# A minibinder along the strands of a SufBD core domain

The binder covers a surface made mostly of β-strand on a bacterial SUF system FeS cluster assembly SufBD core domain-containing protein. One target strand offers backbone for pairing, and a second presents hydrophobic side chains nearby.

Target sequence: MPSKEIKVNLDKAKETAKVERVFVGRKNEELEIDIHIVHNARKTISKVLVKVVLYDNATFRFNGRIRVLKKAHLSEGSLRLQALLIGDNCRVFAEPALEIENNSVKCFHKVSISKLNEEEIFYLISKGLERDSAIDLVVQGFVRAQP

Starting 64-residue minibinder: MRLRIRATAKLSPNSPPEEAEIIVDVKDGKVKIRVKIGNIRIIFSDPSSFKLENPKILEVEVLE

In silico complex, binder last:
């Protein structure tokens, strides 16, 4: 199964890169993304947001790396993975990594993994939605939300 | 140095508690933290990258 790979090199001062991806896994699908960001100039900015929704027994593998080289003074990098687990047997493997050679930078990554909130689903059902429609509404809200 | 921590914790505030295993490796001034909870496995070096909710430690073992 081919994995998706995204490489971004920030080689010019004040360059900005924004990577946003949404994945939906179903049945027994195995999805993978590798993201490699390199800051090689001053005041460069990277923002990575990956959202994933997993149904059934789907698996998602995340490898995200932000590398900040010596000359990338005052650069900023952020990498966020947000996962919503609908299926009881879905799996998430995540390895966010930071390789920092310049200590004047602001770099972080955050992984948030949540299971479907059954209380929220129950509330929506009490308002007249079928269960599948309630789940779809929650998923739409999750996918559209901005960090 | 390596620590093995067994605990119960929640993946998120709205999740049921589950047993978690946390391995903390410290070598050459670098830290690597591996968390296994349910079907989730996360590896990170910065403690602010990921946290579990309501942890209750069951066992701590020092491994070499």
């Amino acid at each position: 199964m081919p994995s998706k790979e995204i490489k971004v090199n920030l080689d010019k001062a004040k360059e900005t890169a924004k990577v946003e991806r949404v994945f939906v896994g179903r049945k027994n699908e195995e999805l993978e993304i590798d993201i490699h960001i390199v800051h090689n100039a001053r005041k460069t900015i990277s923002k990575v947001l990956v959202k994933v929704v997993l149904y059934d027994n789907a698996t998602f593998r995340f490898n995200g790396r932000i590398r900040v080289l010596k000359k990338a003074h005052l650069s900023e990098g952020s990498l966020r993975l947000q996962a919503l687990l609908i299926g009881d047997n879905c799996r998430v493997f995540a390895e966010p990594a930071l390789e920092i050679e310049n200590n004047s930078v602001k770099c972080f990554h955050k992984v948030s993994i949540s299971k479907l909130n059954e209380e929220e689903i129950f509330y929506l059902i009490s308002k007249g939605l079928e269960r599948d429609s309630a789940i779809d509404l929650v998923v739409q809200g999750f996918v559209r939300a901005q960090p | 140095m390596r620590l093995r921590i067994r605990a119960t914790a929640k993946l998120s505030p709205n999740s049921p508690p589950e047993e978690a295993e946390i391995i903390v490796d410290v070598k050459d001034g670098k830290v690597k933290i591996r968390v296994k909870i349910g079907n989730i496995r996360i590896i990170f070096s910065d403690p602010s990258s990921f946290k579990l909710e309501n942890p209750k430690i069951l066992e701590v073992e020092v491994l070499e």

The binder's fourth strand pairs with target V92 and A94, while its loops reach the stretch from target V111 to N117. All structures and changes in binding described here come from computation, not experiment. Each mutant is built on the current lead and compared with it, beginning with the starting design. Swaps always refer to binder residues.

## Around the paired strand

The first mutant combines E18Q, N39Y and F50T. In the starting design, E18 forms a salt bridge with target K115, N39 lies against target R91 and hydrogen-bonds to V92 through the backbone, and F50 rests on target V111. The modelled interaction gets weaker, and the binder has no reliable placement. Losing a charge pair, crowding the strand's entrance and shrinking a hydrophobic side chain could each contribute.

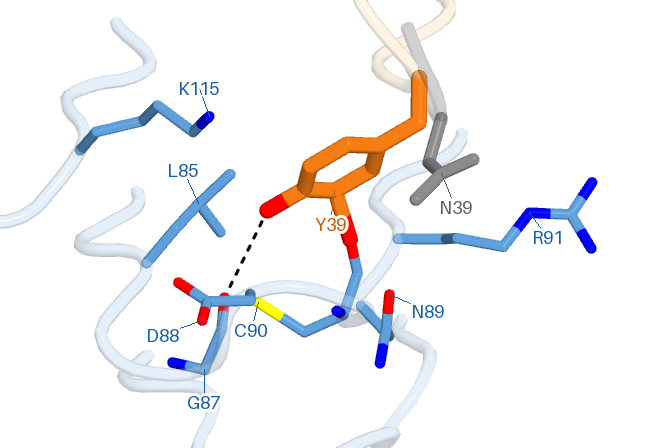
N39Y near target D88, C90 and R91, with the old side chain in gray, the new one in orange and target residues in blue. Dashes in these pictures mark polar contacts in a single prediction; only those that persist from model to model count as bonds in the text.

Next come L11I, N14Q and I43T. L11 touches target I113, N14 touches target N117, and I43 lies against target E95 while its backbone bonds to A94. The modelled interaction is essentially unchanged, so the starting design stays. All three replacements keep their partners, probably because the first two are chemically conservative and threonine retains the β-branching that suits a strand.

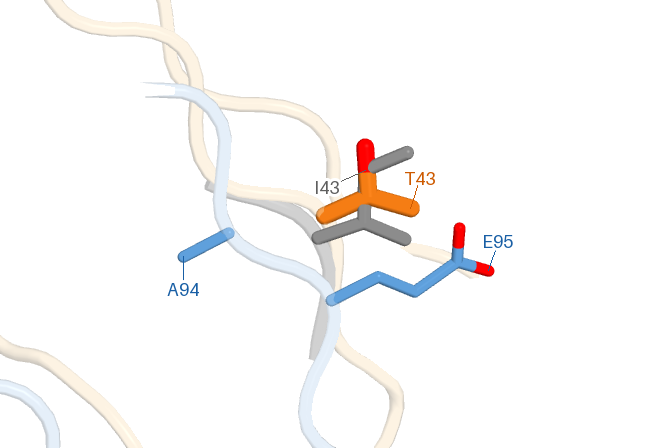
I43T beside target A94 and E95.

## The loop beside target V111

S49W replaces a small serine whose backbone hydrogen-bonds to that of target V111. This weakens the modelled interaction and leaves the pose uncertain. Tryptophan can make the same backbone bond in principle, but its bulk may be hard to fit where the two chains come so close.

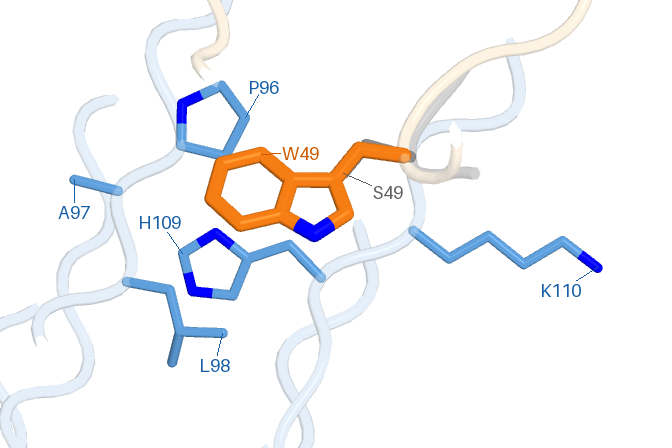
S49W with target P96, L98, H109 and K110.

One residue along, F50H changes the ring that rests on target V111. The modelled interaction is weaker, with no dependable arrangement of the complex. Histidine is still aromatic, but it is smaller and more polar, and probably covers a valine less well.

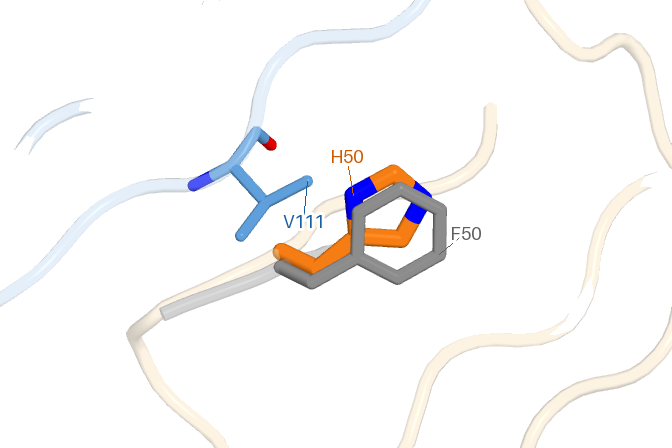
F50H next to target V111.

## From the strand's end to the flanking loops

I43R and F44P together alter the residue that meets target A94 and E95 and its neighbour, which lies against target P96. The pair gives a weaker modelled interaction, and the binder's position becomes unclear. Arginine might seem a good partner for E95, but proline lacks an amide hydrogen and restricts the backbone, so it could distort the strand's end. The two effects cannot be separated here.

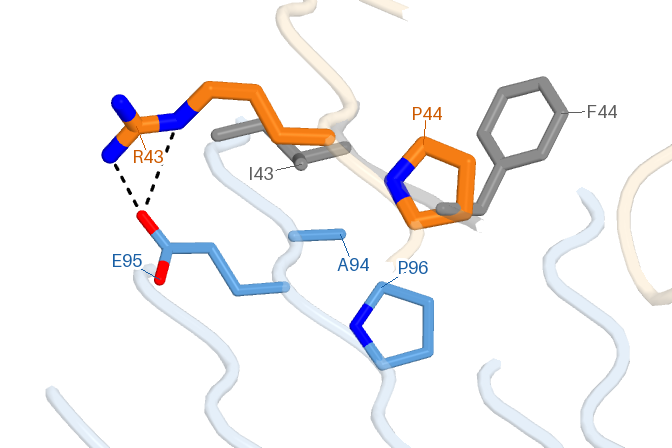
I43R and F44P alongside target A94, E95 and P96.

With F50Q, the phenyl ring against target V111 gives way to a flexible amide. The modelled interaction weakens, and no trustworthy pose emerges. As with histidine, the likely trouble is a polar group where a hydrophobic surface needs covering.

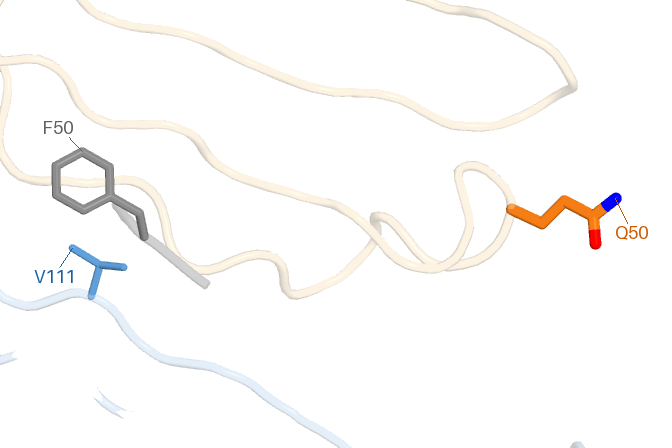
F50Q near target V111, with the mutant laid onto the earlier design's pose.

In another loop, L11N replaces the leucine that touches target I113. The result is a weaker modelled interaction without a settled binding mode. Asparagine is close to leucine in size but polar. Since isoleucine was tolerated in an earlier combination, hydrophobic character seems to matter more here than exact shape.

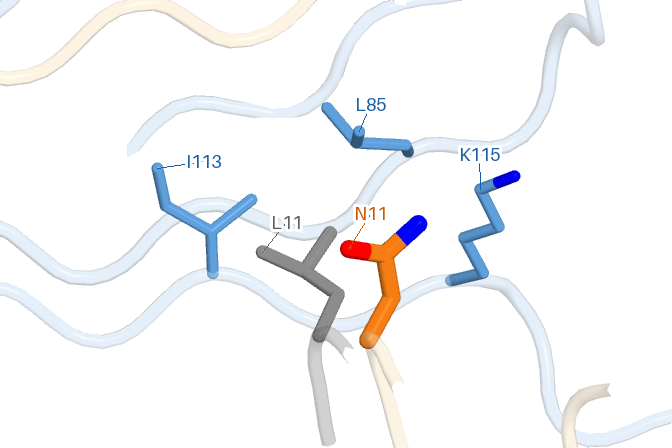
L11N near target L85, I113 and K115, superimposed on the earlier design's pose.

The next mutant pairs N14R with S45N. N14 touches target N117, whereas S45, just past the fourth strand, has no consistent partner on the target. The modelled interaction gets stronger, and this becomes the current lead, carrying both swaps forward. R14 only grazes N117, but N45 lies against target A97 and hydrogen-bonds to the backbone of L98. Binder D46 also comes into contact with L98. Extending the interface along the target strand is a plausible explanation, although neither swap is tested alone.

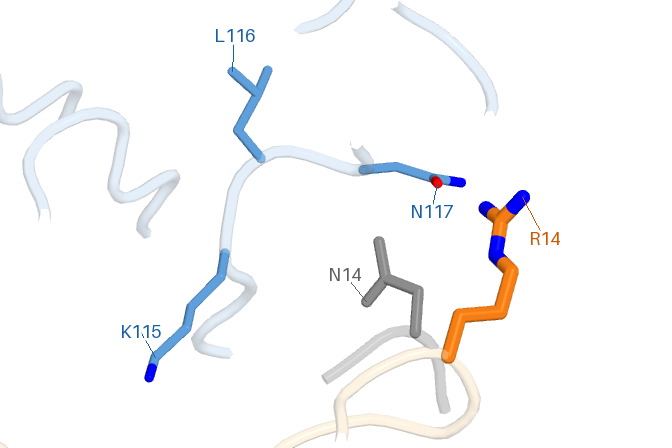
N14R with target K115, L116 and N117.

## The strand face toward target I113

I42M replaces an isoleucine that contacts both target A94 and I113. The modelled interaction becomes much weaker, and the binder cannot be placed with confidence. Methionine is hydrophobic too, which suggests a need for shape: a long, flexible chain may neither fill this space nor support the strand as isoleucine does.

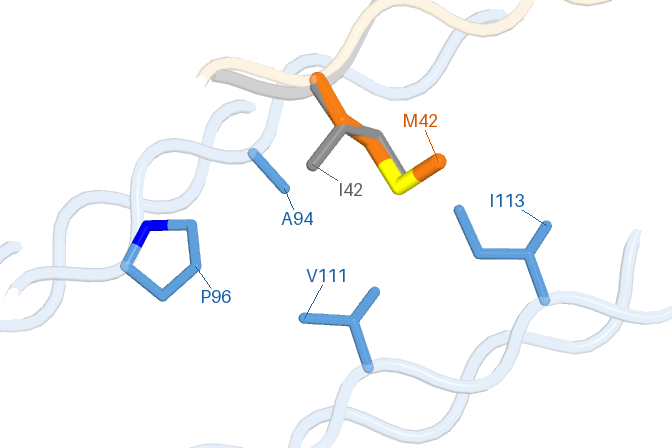
I42M among target A94, P96, V111 and I113.

On the same face, I40V trims a single carbon from the side chain touching target V92 and I113. Small as the swap is, the modelled interaction weakens sharply and the pose is uncertain. In this lead, the extra carbon may help hold the packing between the two target strands together.

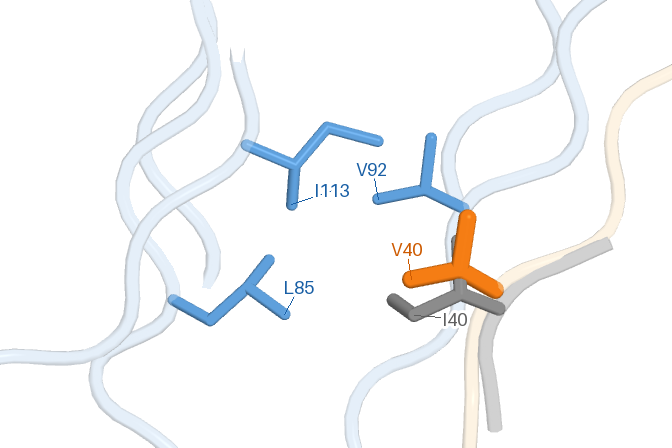
I40V facing target L85, V92 and I113.

I40H puts an imidazole in place of that same isoleucine against target V92 and I113. Here too the modelled interaction is far weaker, with no reliable pose. A flat, polar ring is probably a poor match for these aliphatic neighbours, which offer its nitrogens no side-chain hydrogen bonds.

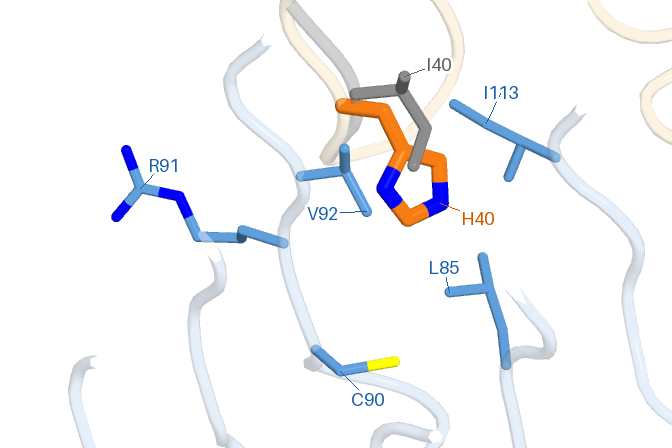
I40H surrounded by target L85, C90, R91, V92 and I113.

I42L is combined with D46F, changing the isoleucine against target A94 and I113 and the aspartate against target L98. A large drop in the modelled interaction follows, and the complex has no well-defined arrangement. Leucine, like methionine, lacks β-branching, so the two results at position 42 fit one explanation. However, a bulky phenylalanine in the loop could equally be responsible.

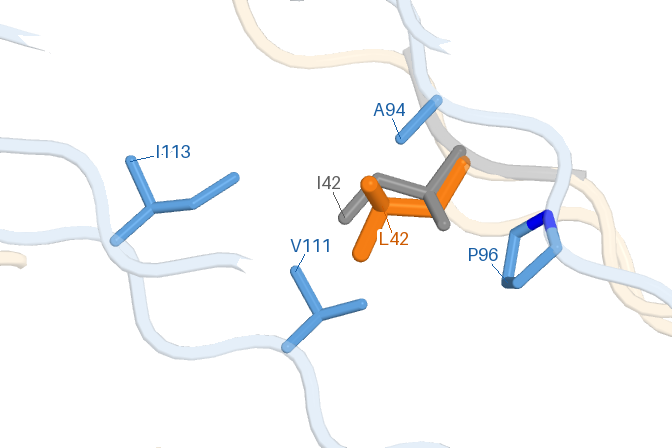
I42L among target A94, P96, V111 and I113.

## Target P96 and the surrounding contacts

F44Q exchanges the aromatic ring lying against target P96 for a polar amide. The modelled interaction gets much stronger, and the mutant takes over as the current lead. Q44 still touches P96, and binder S49 now reaches that proline as well. The slimmer, more flexible side chain may let the following loop settle closer to the target. Unlike the proline tried here earlier, glutamine also keeps an ordinary backbone. The contacts alone hardly explain the size of the gain.

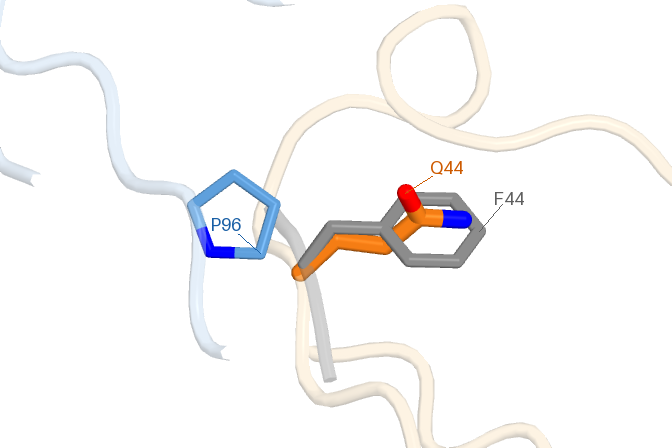
F44Q against target P96.

L11M, E18L and S49R arrive together. In the current lead, L11 touches target I113 and K115, E18 forms its salt bridge with K115, and S49 touches target P96 while bonding to the V111 backbone. The modelled interaction is far weaker, and no convincing pose remains. Both mutants that remove the E18 charge have fared worse, as have both that enlarge S49, but this combination cannot apportion the loss among its swaps.

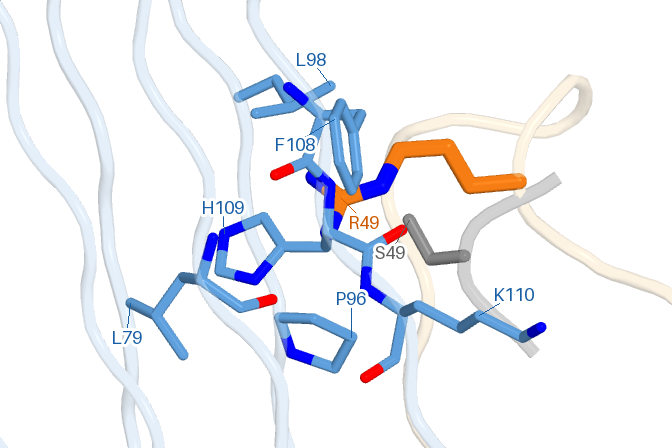
S49R near target P96, L98, H109 and K110, shown on the earlier design's pose.

I43T is now tried alone, at the position that bonds to the backbone of target A94 and lies against E95. The modelled interaction holds about level, and the current lead is kept. Threonine preserves both contacts, suggesting that this position needs strand geometry more than a fully hydrophobic side chain.

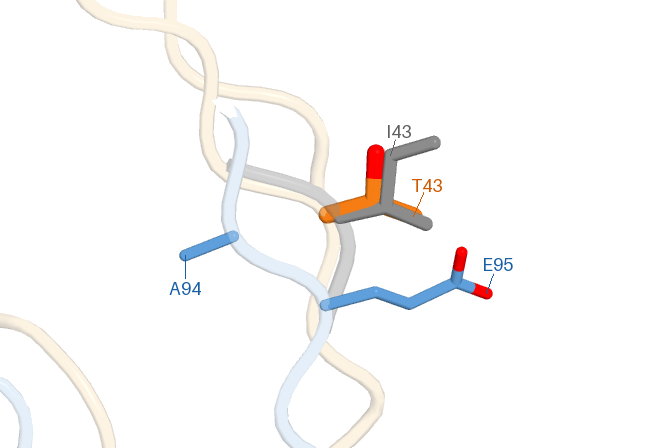
I43T beside target A94 and E95.

F50P puts proline in place of the phenylalanine resting on target V111. This greatly weakens the modelled interaction and leaves the binder's placement in doubt. Like the other replacements here, proline gives up the large hydrophobic ring. It may also strain the loop beside the backbone bond made by S49.

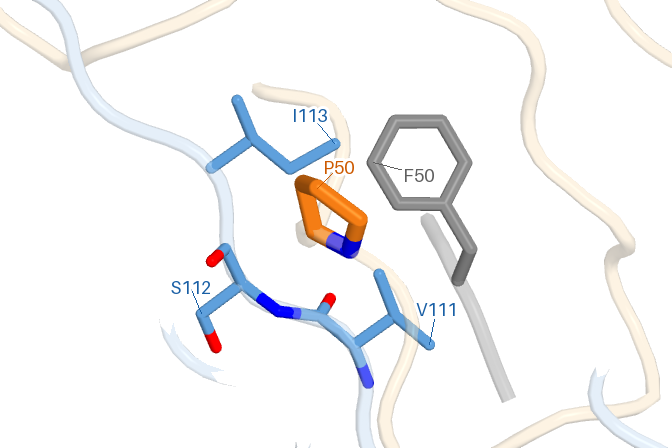
F50P near target V111, S112 and I113, overlaid on the earlier design's pose.

## Along the paired strand

I40V, R41Y and I43T change three strand positions at once. In the current lead, I40 touches target L85, V92 and I113. R41 lies against target F93 and makes backbone bonds with V92 and A94, while I43 meets A94 and E95. The modelled interaction gets stronger, and all three swaps are carried forward.

V40 retains only the I113 contact, while Y41 and T43 keep their predecessors' partners. Binder N39 gains a hydrogen bond to the backbone of target D88, and binder I42 loses touch with A94. Tyrosine may suit the aromatic F93 better than arginine does, but R41Y is never isolated, and I43T alone made little difference. I40V was very costly on its own in an earlier lead, so its effect seems to depend on its surroundings, which now include Q44, Y41 and T43.

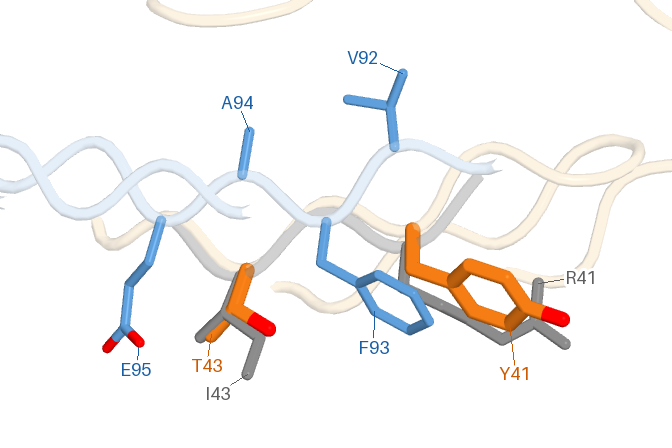
R41Y and I43T along target V92, F93, A94 and E95.

## The complete interface

This mutant is the best design of the run, differing from the start by N14R, I40V, R41Y, I43T, F44Q and S45N. Its modelled interaction is far stronger than the starting design's, and its interface is predicted with confidence.

Final sequence: MRLRIRATAKLSPRSPPEEAEIIVDVKDGKVKIRVKIGNVYITQNDPSSFKLENPKILEVEVLE

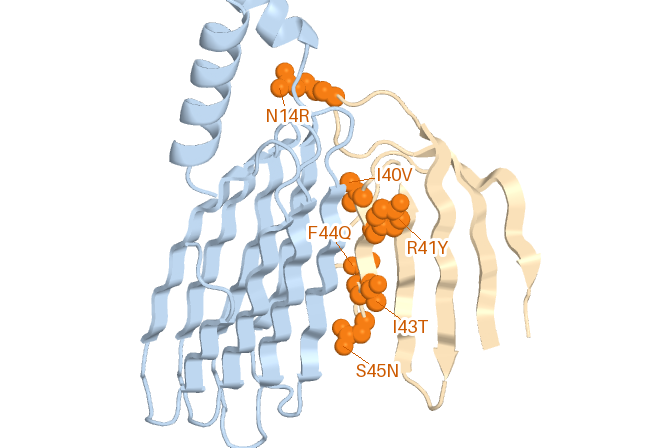
The whole final complex, with the target in pale blue, the binder in pale orange and side chains that differ from the start as orange spheres.

The predictions favor a binder strand paired with target V92 and A94, with β-branched hydrophobic residues at binder positions 40 and 42. Isoleucine is the only residue that fares well at 42, where it ends up against target P96. Valine at 40, facing target I113, succeeds only in the final combination. On the strand's other face, tyrosine at 41 is compatible with target F93, and either isoleucine or threonine at 43 suits target E95.

Beyond that, the predictions favor glutamine over phenylalanine at 44, beside target P96, and a loop in which N45 and D46 reach target A97 and L98. They support keeping a small residue at 49, phenylalanine at 50 over target V111, and an aliphatic residue at 11 against target I113. Keeping binder N39 near target D88 and C90, and binder E18 opposite target K115, is prudent, though both are only changed in combinations.

The swaps to avoid, on these predictions, are polar residues at 11, 40 and 50, bulk at 49, replacements for isoleucine at 42 that lack β-branching, and proline at 50 and probably at 44.